The binder covers an exposed strand on an SCP domain-containing protein from teleost fish, together with the loops and helices around it. The strand offers backbone hydrogen bonds and aromatic side chains, while its surroundings are more polar and include acidic residues. The binder is a 63-residue minibinder. All structures and effects described here are computed, and none is measured by experiment.

Target sequence: MAGASFEQEFLDTHNAYRRKHGTPELTLSRDLCNSAQEWADHLVAINTMQHSNTNNGENLYYTWSSAPNTLTGKEAVDNWYSEMKDYNFSKPGFTSNTSHFTQVVWKESTEVGVGLGINGETVFVVGQYNPAGNMNMEGYFINNVLPEGGGEKNTSGSDTSSQPPRSEATCTVL

Starting binder sequence: MSEALKREAINMGEIMEAAKAIPGIVRLIVEAYPFGIYLLTLIDKDGKERKITIKFPRDPNQQ

Structure prediction before any mutation:
Amino acid sequence: MAGASFEQEFLDTHNAYRRKHGTPELTLSRDLCNSAQEWADHLVAINTMQHSNTNNGENLYYTWSSAPNTLTGKEAVDNWYSEMKDYNFSKPGFTSNTSHFTQVVWKESTEVGVGLGINGETVFVVGQYNPAGNMNMEGYFINNVLPEGGGEKNTSGSDTSSQPPRSEATCTVL
Amino acid sequence: MSEALKREAINMGEIMEAAKAIPGIVRLIVEAYPFGIYLLTLIDKDGKERKITIKFPRDPNQQ
């Protein structure tokens, strides 16, 4: 149900954010897209926000608008990522209000899929991830949720090991 | 515990009725969190956002 343009925007937006965190790119998984789409169709049918029964990582987004709009594959990812403002990189860990952000940038997740459910003015977006993120065992958040500029990011040309001179967050010096 | 929280659900019809009752709202965004917590972002015609956190099911000891 999600079109190829929507899927590509969803993927590209994830990968733009992951690049900011030095996190390897995700690849689009057709199996995850099929799973996410099946769930999005279910959510539309029952008009309900509810996580699936799968073992996949999962982010959910619902929106309604009274006016015609162009829903992009970027929109939900931007909203999920915006939770970074509340994430404390100096005390890595699970908190409920940042769990969508941490899944978006979760280093060990390698695949993503998206489902899009539309009913009139309402839209459900289902993102699914494999391996699942937000594993709340010792060491998992510090290893999987890197601060901005925390991975290898080269501006072109000058140094293979350096990071751009940025205001250093204290996230990696815990 | 986390499986129970993953399966918590909220019917969007009730949320939509509440949101539409607020004058001037033209858009609603809902994001689901663990423990039955939902963040509603209400957007008016001028693009101004208001954020409301709600919990379902309601704590029976609350109003």

At the start, binder residues 26 to 30 pair with target Y62, W64 and S66, and the binder's first helix lies over target N47 to Q50. Each design is compared with the parent, the best design so far, and replaces it only if predicted binding improves.

## Design 1: Y33E

Binder Y33, on the first strand, hydrogen-bonds to target E83 and packs against S96, N97 and H100. For predicted binding, Y33E is inconsequential. The glutamate keeps that packing and bonds to the target's N97 backbone, which may offset placing its negative charge near E83.

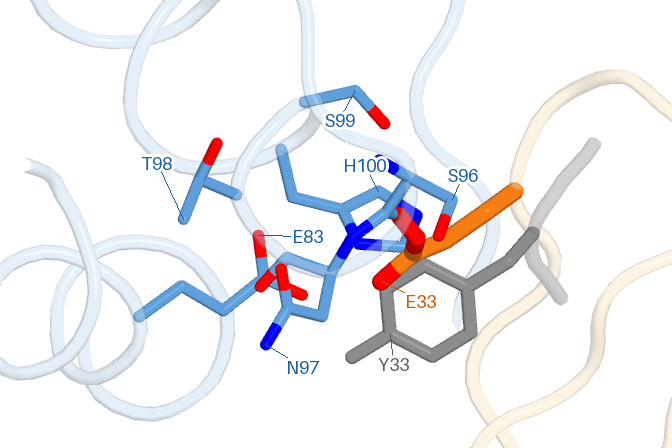
Y33E near target E83, S96, N97 and H100, with the old side chain in gray, the new one in orange and target residues in blue. Each close-up shows one of several predicted models, with close polar atoms joined by dashes; some don't hold up in repeat predictions, and the text doesn't count them.

## Design 2: I29F+A32T

In the same strand, binder I29 rests on target Y61, and the backbone of A32 bonds to target H100. With I29F+A32T, predicted binding deteriorates. F29 reaches target Y61 and T63, but T32 only grazes the surface. The lost H100 bond may contribute, although the effects of the changes cannot be separated.

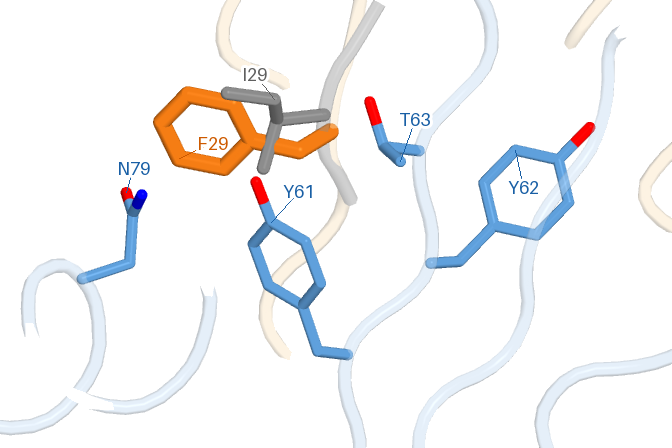
I29F beside target Y61, T63 and N79.

## Design 3: K6Y

Binder K6, in the first helix, has no lasting contact with the target. Upon K6Y, the complex is predicted to form as readily as before. The tyrosine also stays off the interface, and small contact gains elsewhere make no evident difference.

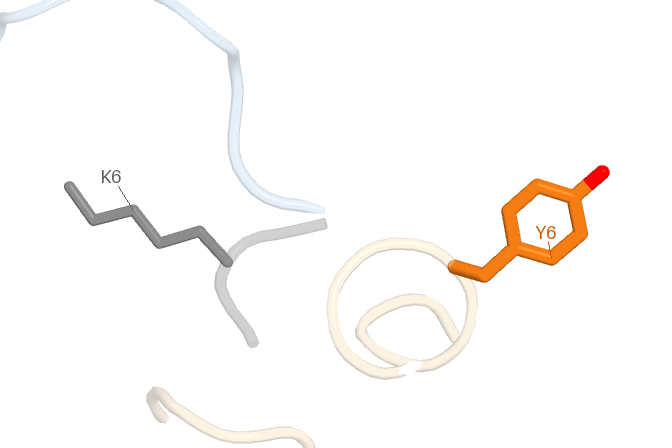
K6Y, with the old binder overlaid on the new pose and no target residue near enough to draw.

## Design 4: M12I+R27N

Binder M12, in the helix, lies against target N47, T48, M49, Y62 and F124. On the strand, R27 bonds to target T63 and forms a salt bridge with E75. In silico, M12I+R27N looks like a wash. Isoleucine preserves the methionine's contacts, while asparagine keeps the T63 bond and adds one to the target's W64 backbone. The salt bridge appears replaceable.

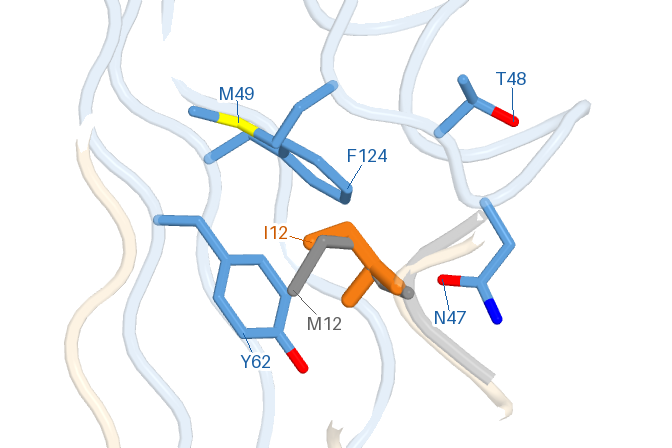
M12I among target N47, T48, M49, Y62 and F124.

## Design 5: I29Y

I29Y replaces the branched strand residue that sits on target Y61. The variant is predicted to bind more loosely. Tyrosine still meets Y61 and extends to target N79, so lost contact does not explain the result. A large ring may fit here less comfortably than isoleucine.

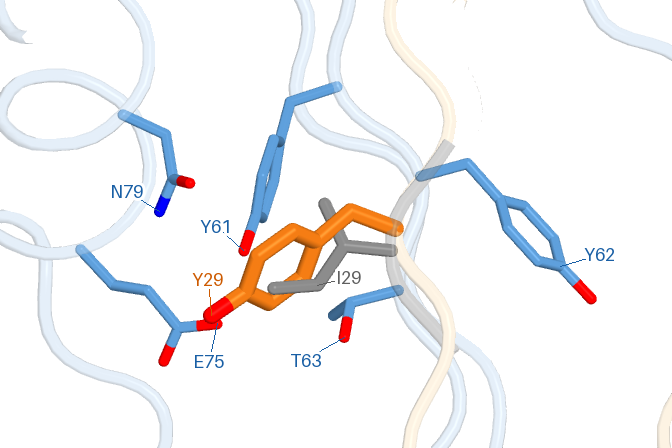
I29Y beside target Y61, T63, E75 and N79.

## Design 6: Y33G

Y33G removes the binder side chain that touches target E83, S96, N97 and H100. The change has no appreciable effect on predicted binding. Glycine gives up those contacts and bonds to target H51 through its backbone, suggesting that the tyrosine contributes little overall.

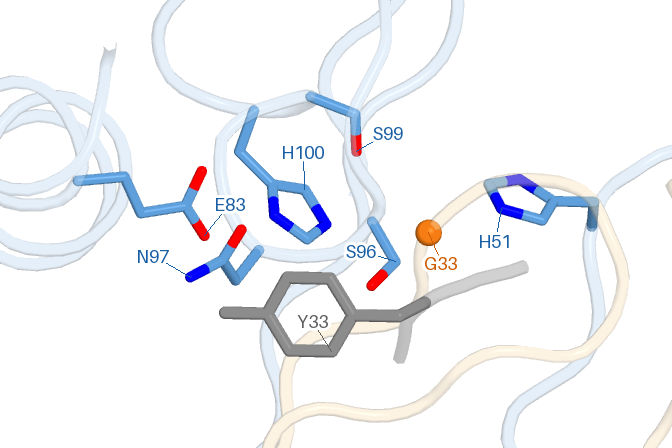
Y33G near target H51, E83, S96 and H100.

## Design 7: L28F+I29F

Binder L28 packs against target W64 and makes backbone bonds to T63 and W64, while I29 touches target Y61. With L28F+I29F, predicted binding holds steady. F28 retains the backbone bonds and contacts both target Y62 and W64, and F29 spreads over Y61, T63 and N79. Phenylalanine can thus be accommodated at position 29, at least alongside F28, but the added bulk brings no gain.

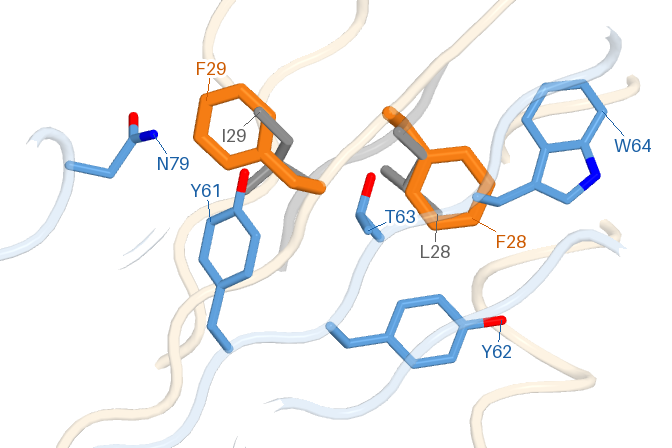
L28F+I29F against target Y61, Y62, T63, W64 and N79.

## Design 8: E31N+Q62E

Binder E31, on the strand, lies close to the similarly charged target E83, whereas Q62, in the binder's tail, makes no stable contact. Upon E31N+Q62E, the modelled complex forms more readily, and this design becomes the parent. N31 hydrogen-bonds to target N79, and E62 remains free of the target. Relief of charge repulsion is a plausible cause, although neither change is tested alone.

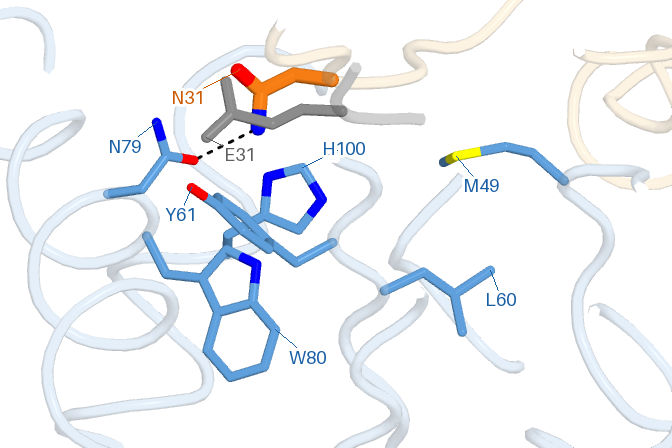
E31N near target Y61, N79, W80 and H100.

## Design 9: N31V

The parent's N31 is hydrogen-bonded to target N79. Computationally, N31V looks like an upgrade, and it is carried forward. Valine gives up the bond and packs against target Y61 and H100, while binder A32 and Y38 gain contacts with target L60 and M49, respectively. A compact nonpolar residue that favors strands probably suits these rings better than an amide does.

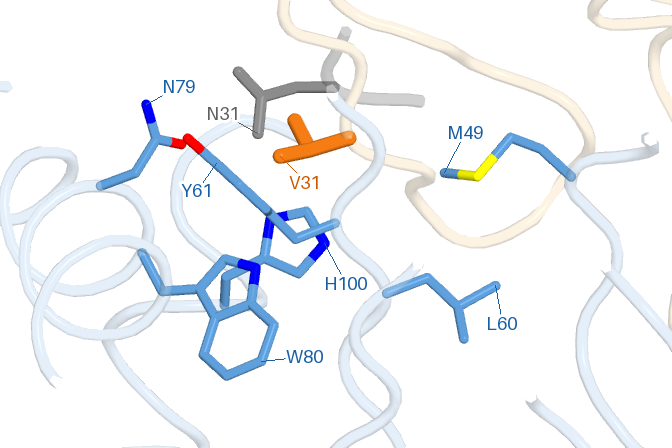
N31V near target L60, Y61, W80 and H100.

## Design 10: A9E+V30Y

Binder A9, in the helix, touches target Q50. V30, on the strand, packs against target M49 and Y62 and pairs with the Y62 backbone. The A9E+V30Y variant is predicted to bind far more loosely. E9 loses touch with the target, and Y30 keeps Y62 but loses M49. Binder V31 and A32 also lose packing, so the tyrosine may be crowding the strand, though A9E could share responsibility.

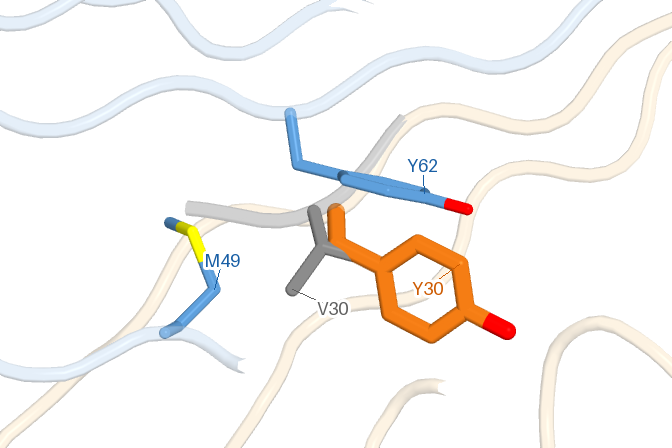
V30Y beside target M49 and Y62.

## Design 11: D59S

Binder D59 lies in a loop with no persistent target contact. D59S is inconsequential for predicted binding. Serine makes no contact either, consistent with a charge that is too remote to matter.

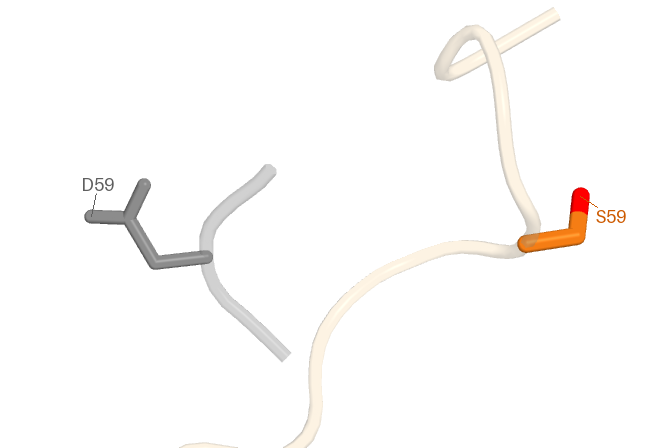
D59S, with the old binder superposed on the new pose and no target residue within drawing range.

## Design 12: M12W+K20L

In the binder helix, M12 covers target N47 to M49, Y62 and F124, and K20 lies on target W64 while forming a salt bridge with E121. With M12W+K20L, computed binding deteriorates. W12 retains only T48 and M49, and L20 keeps W64 but cannot form the bridge. Tryptophan may be too large for a site that accepts isoleucine, and losing the lysine's charge may also matter.

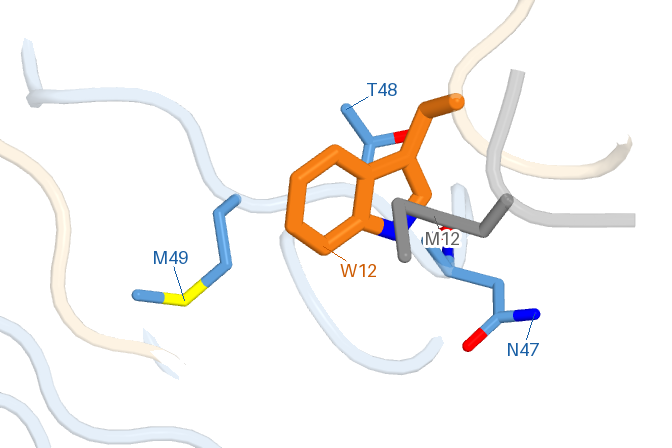
M12W near target N47, T48 and M49, with the old binder overlaid on the new pose.

## Design 13: R27Y

In this parent, binder R27 bonds to target Y61 and T63, touches S65 and pairs its charge with E75. Upon R27Y, the complex is expected to form about as readily. Tyrosine lies along target T63 to S65 and hydrogen-bonds to E75. As with asparagine, other contacts seem able to stand in for the salt bridge.

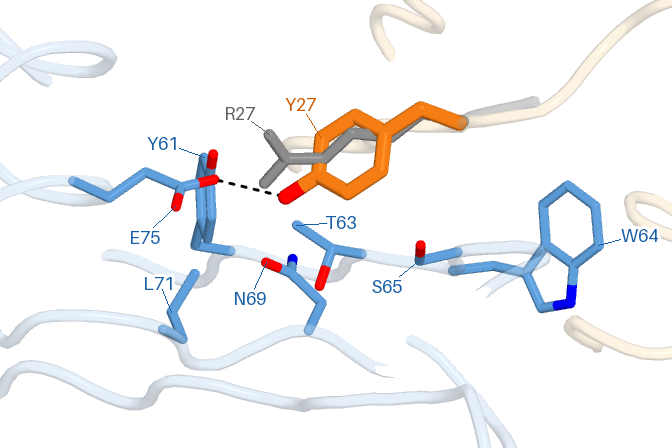
R27Y beside target T63, W64, S65 and E75.

## Design 14: E14R+Y33E

Binder E14, in the helix, has no regular target contact, while Y33 still touches target E83, S96, N97 and H100. In silico, E14R+Y33E looks like a major upgrade, and it becomes the parent. R14 makes no direct contact, and E33 bonds to target S96 despite remaining near E83. Along the helix, binder A9 and G13 gain backbone bonds to target T48, as M12 releases N47 and T48.

Y33E alone is neutral in the starting binder, so the gain may come from R14, from the combination, or from E33 no longer having an acidic neighbor at position 31.

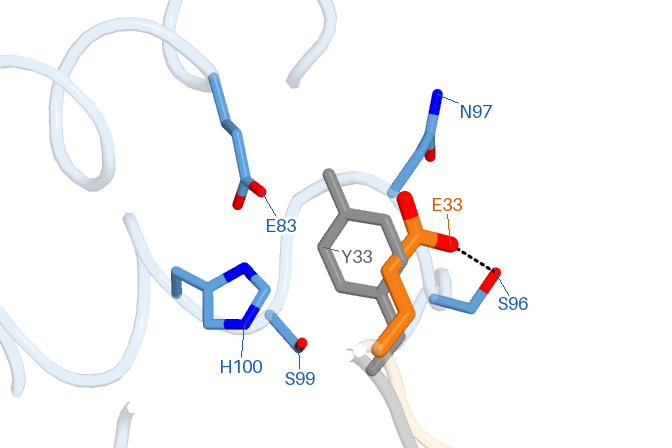
Y33E near target E83, S96, N97 and H100.

## Design 15: A32V

Binder A32 touches target L60 and bonds through its backbone to H100. The A32V variant is predicted to bind as before. Valine keeps both interactions and adds target M49 and H51, while binder E33 loses its bond to target S96. There appears to be room for a slightly larger side chain, without net benefit.

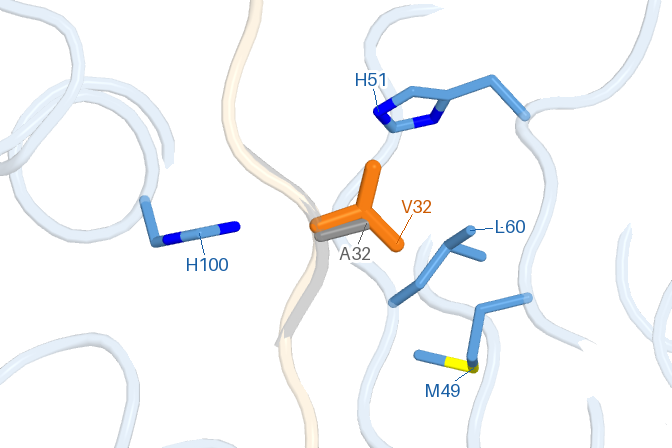
A32V among target M49, H51, L60 and H100.

## Design 16: P34Y+Y38E

Binder P34 ends the first strand against target F94, S96 and S99, and Y38, on the second strand, packs against target M49. For predicted binding, P34Y+Y38E is harmful. Y34 contacts target H51 in place of the proline's partners, and E38 scarcely reaches M49. Either loss of packing could account for the decline.

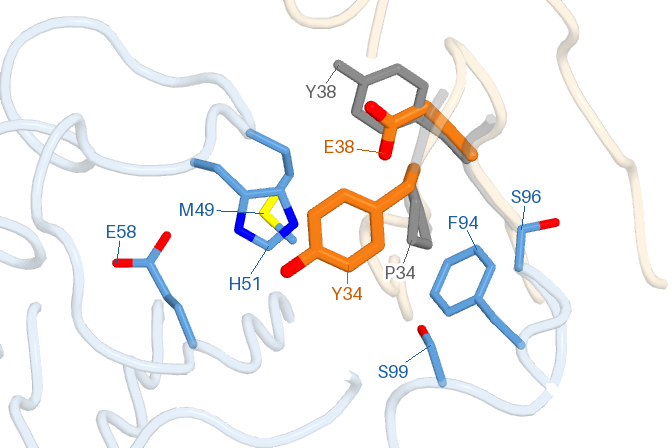
P34Y+Y38E near target M49, H51, F94, S96 and S99.

## Design 17: L28R

Binder L28 now packs against target Y62 and makes backbone bonds to T63 and W64. With L28R, predicted binding deteriorates sharply. Arginine bonds to target T63 and forms a salt bridge with E75, but the binder shifts, and the backbone pairing with target W64 and S66 is lost. Since phenylalanine is tolerated here, the position probably needs a hydrophobic side chain to keep the strands aligned.

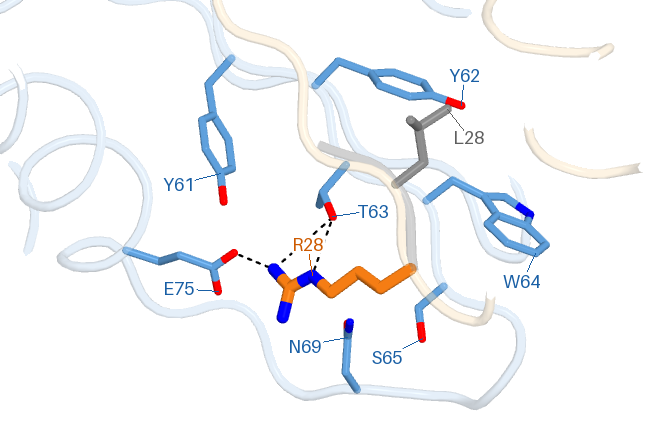
L28R near target Y62, T63, W64 and E75.

## Design 18: M16F+K20Y

On the helix, binder M16 contacts target T48, M49 and Y62, and K20 lies on target W64. Upon M16F+K20Y, the modelled complex forms much less readily. F16 additionally reaches target N47 and F124, and Y20 stays on W64, but binder E17 loses its bond to target N47. The contacts hardly explain so large a drop, although rigid rings may fit poorly where flexible chains sat.

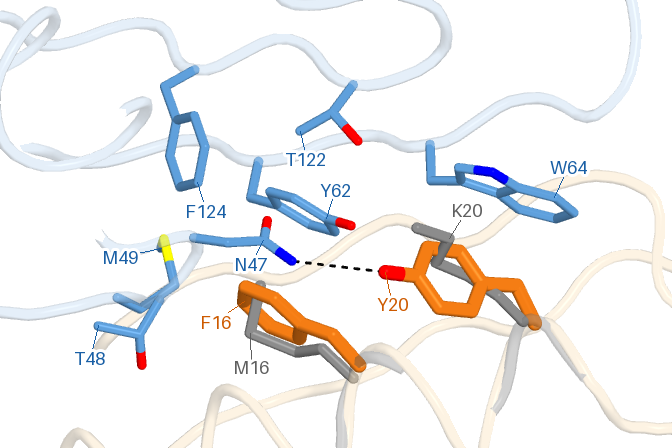
M16F+K20Y against target N47, M49, Y62, W64 and F124.

## Design 19: M1Q

The binder's N-terminal M1 touches target Q50. Computationally, M1Q makes little difference. Glutamine holds no lasting contact, suggesting that this peripheral interaction is dispensable.

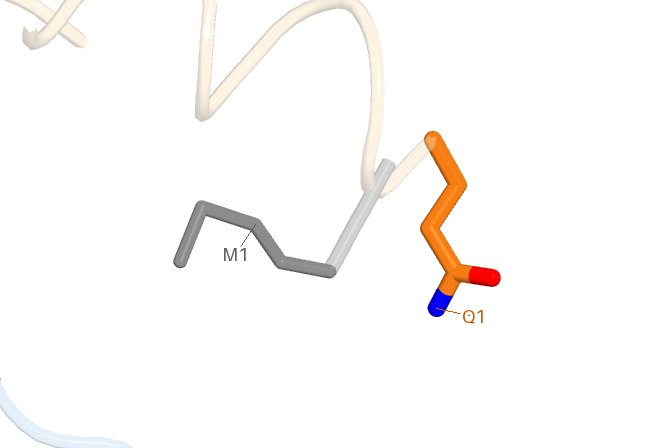
M1Q, with the old binder overlaid on the new pose and no target residue close enough to show.

## The resulting binder

The best overall is design 14, which carries E14R+E31V+Y33E+Q62E relative to the start. Its predicted binding is far better than that of the starting binder, and its interface is modelled with confidence.

Final binder sequence: MSEALKREAINMGRIMEAAKAIPGIVRLIVVAEPFGIYLLTLIDKDGKERKITIKFPRDPNEQ

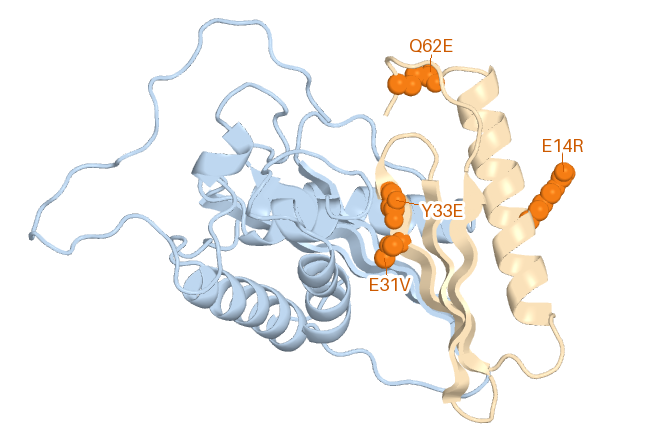
The final complex, with the target in pale blue, the binder in pale orange and side chains that differ from the start as orange spheres.

## What the target favors

The predictions favor a binder whose residues 26 to 30 stay paired with the backbone of target Y62, W64 and S66. Position 28 should be hydrophobic, leucine or phenylalanine, and arginine should be avoided there even though it can reach target E75. Compact branched residues suit positions 29 to 31, against target Y61, Y62, M49 and H100. Aromatics tried at 29 or 30 bring no gain and often accompany a loss. The clearest individual preference is at 31, where valine outperforms asparagine and an acid near target E83 seems best avoided.

Beyond this core, the models favor alanine or valine at binder position 32, with its backbone bond to target H100 intact, and retention of P34 against target F94 and Y38 against target M49. In the helix, they favor keeping M16 and K20 over target Y62 and W64, and every design that puts an aromatic at 12, 16 or 20 fares worse, though always with paired changes. R14 and E33 are best kept together, since their contributions are unresolved. Binder positions 1, 6, 27 and 59 tolerate the replacements tried. Throughout, extra bulk or an added salt bridge does not by itself improve predicted binding, and preserving the strand pairing and its close nonpolar fit appears to matter more.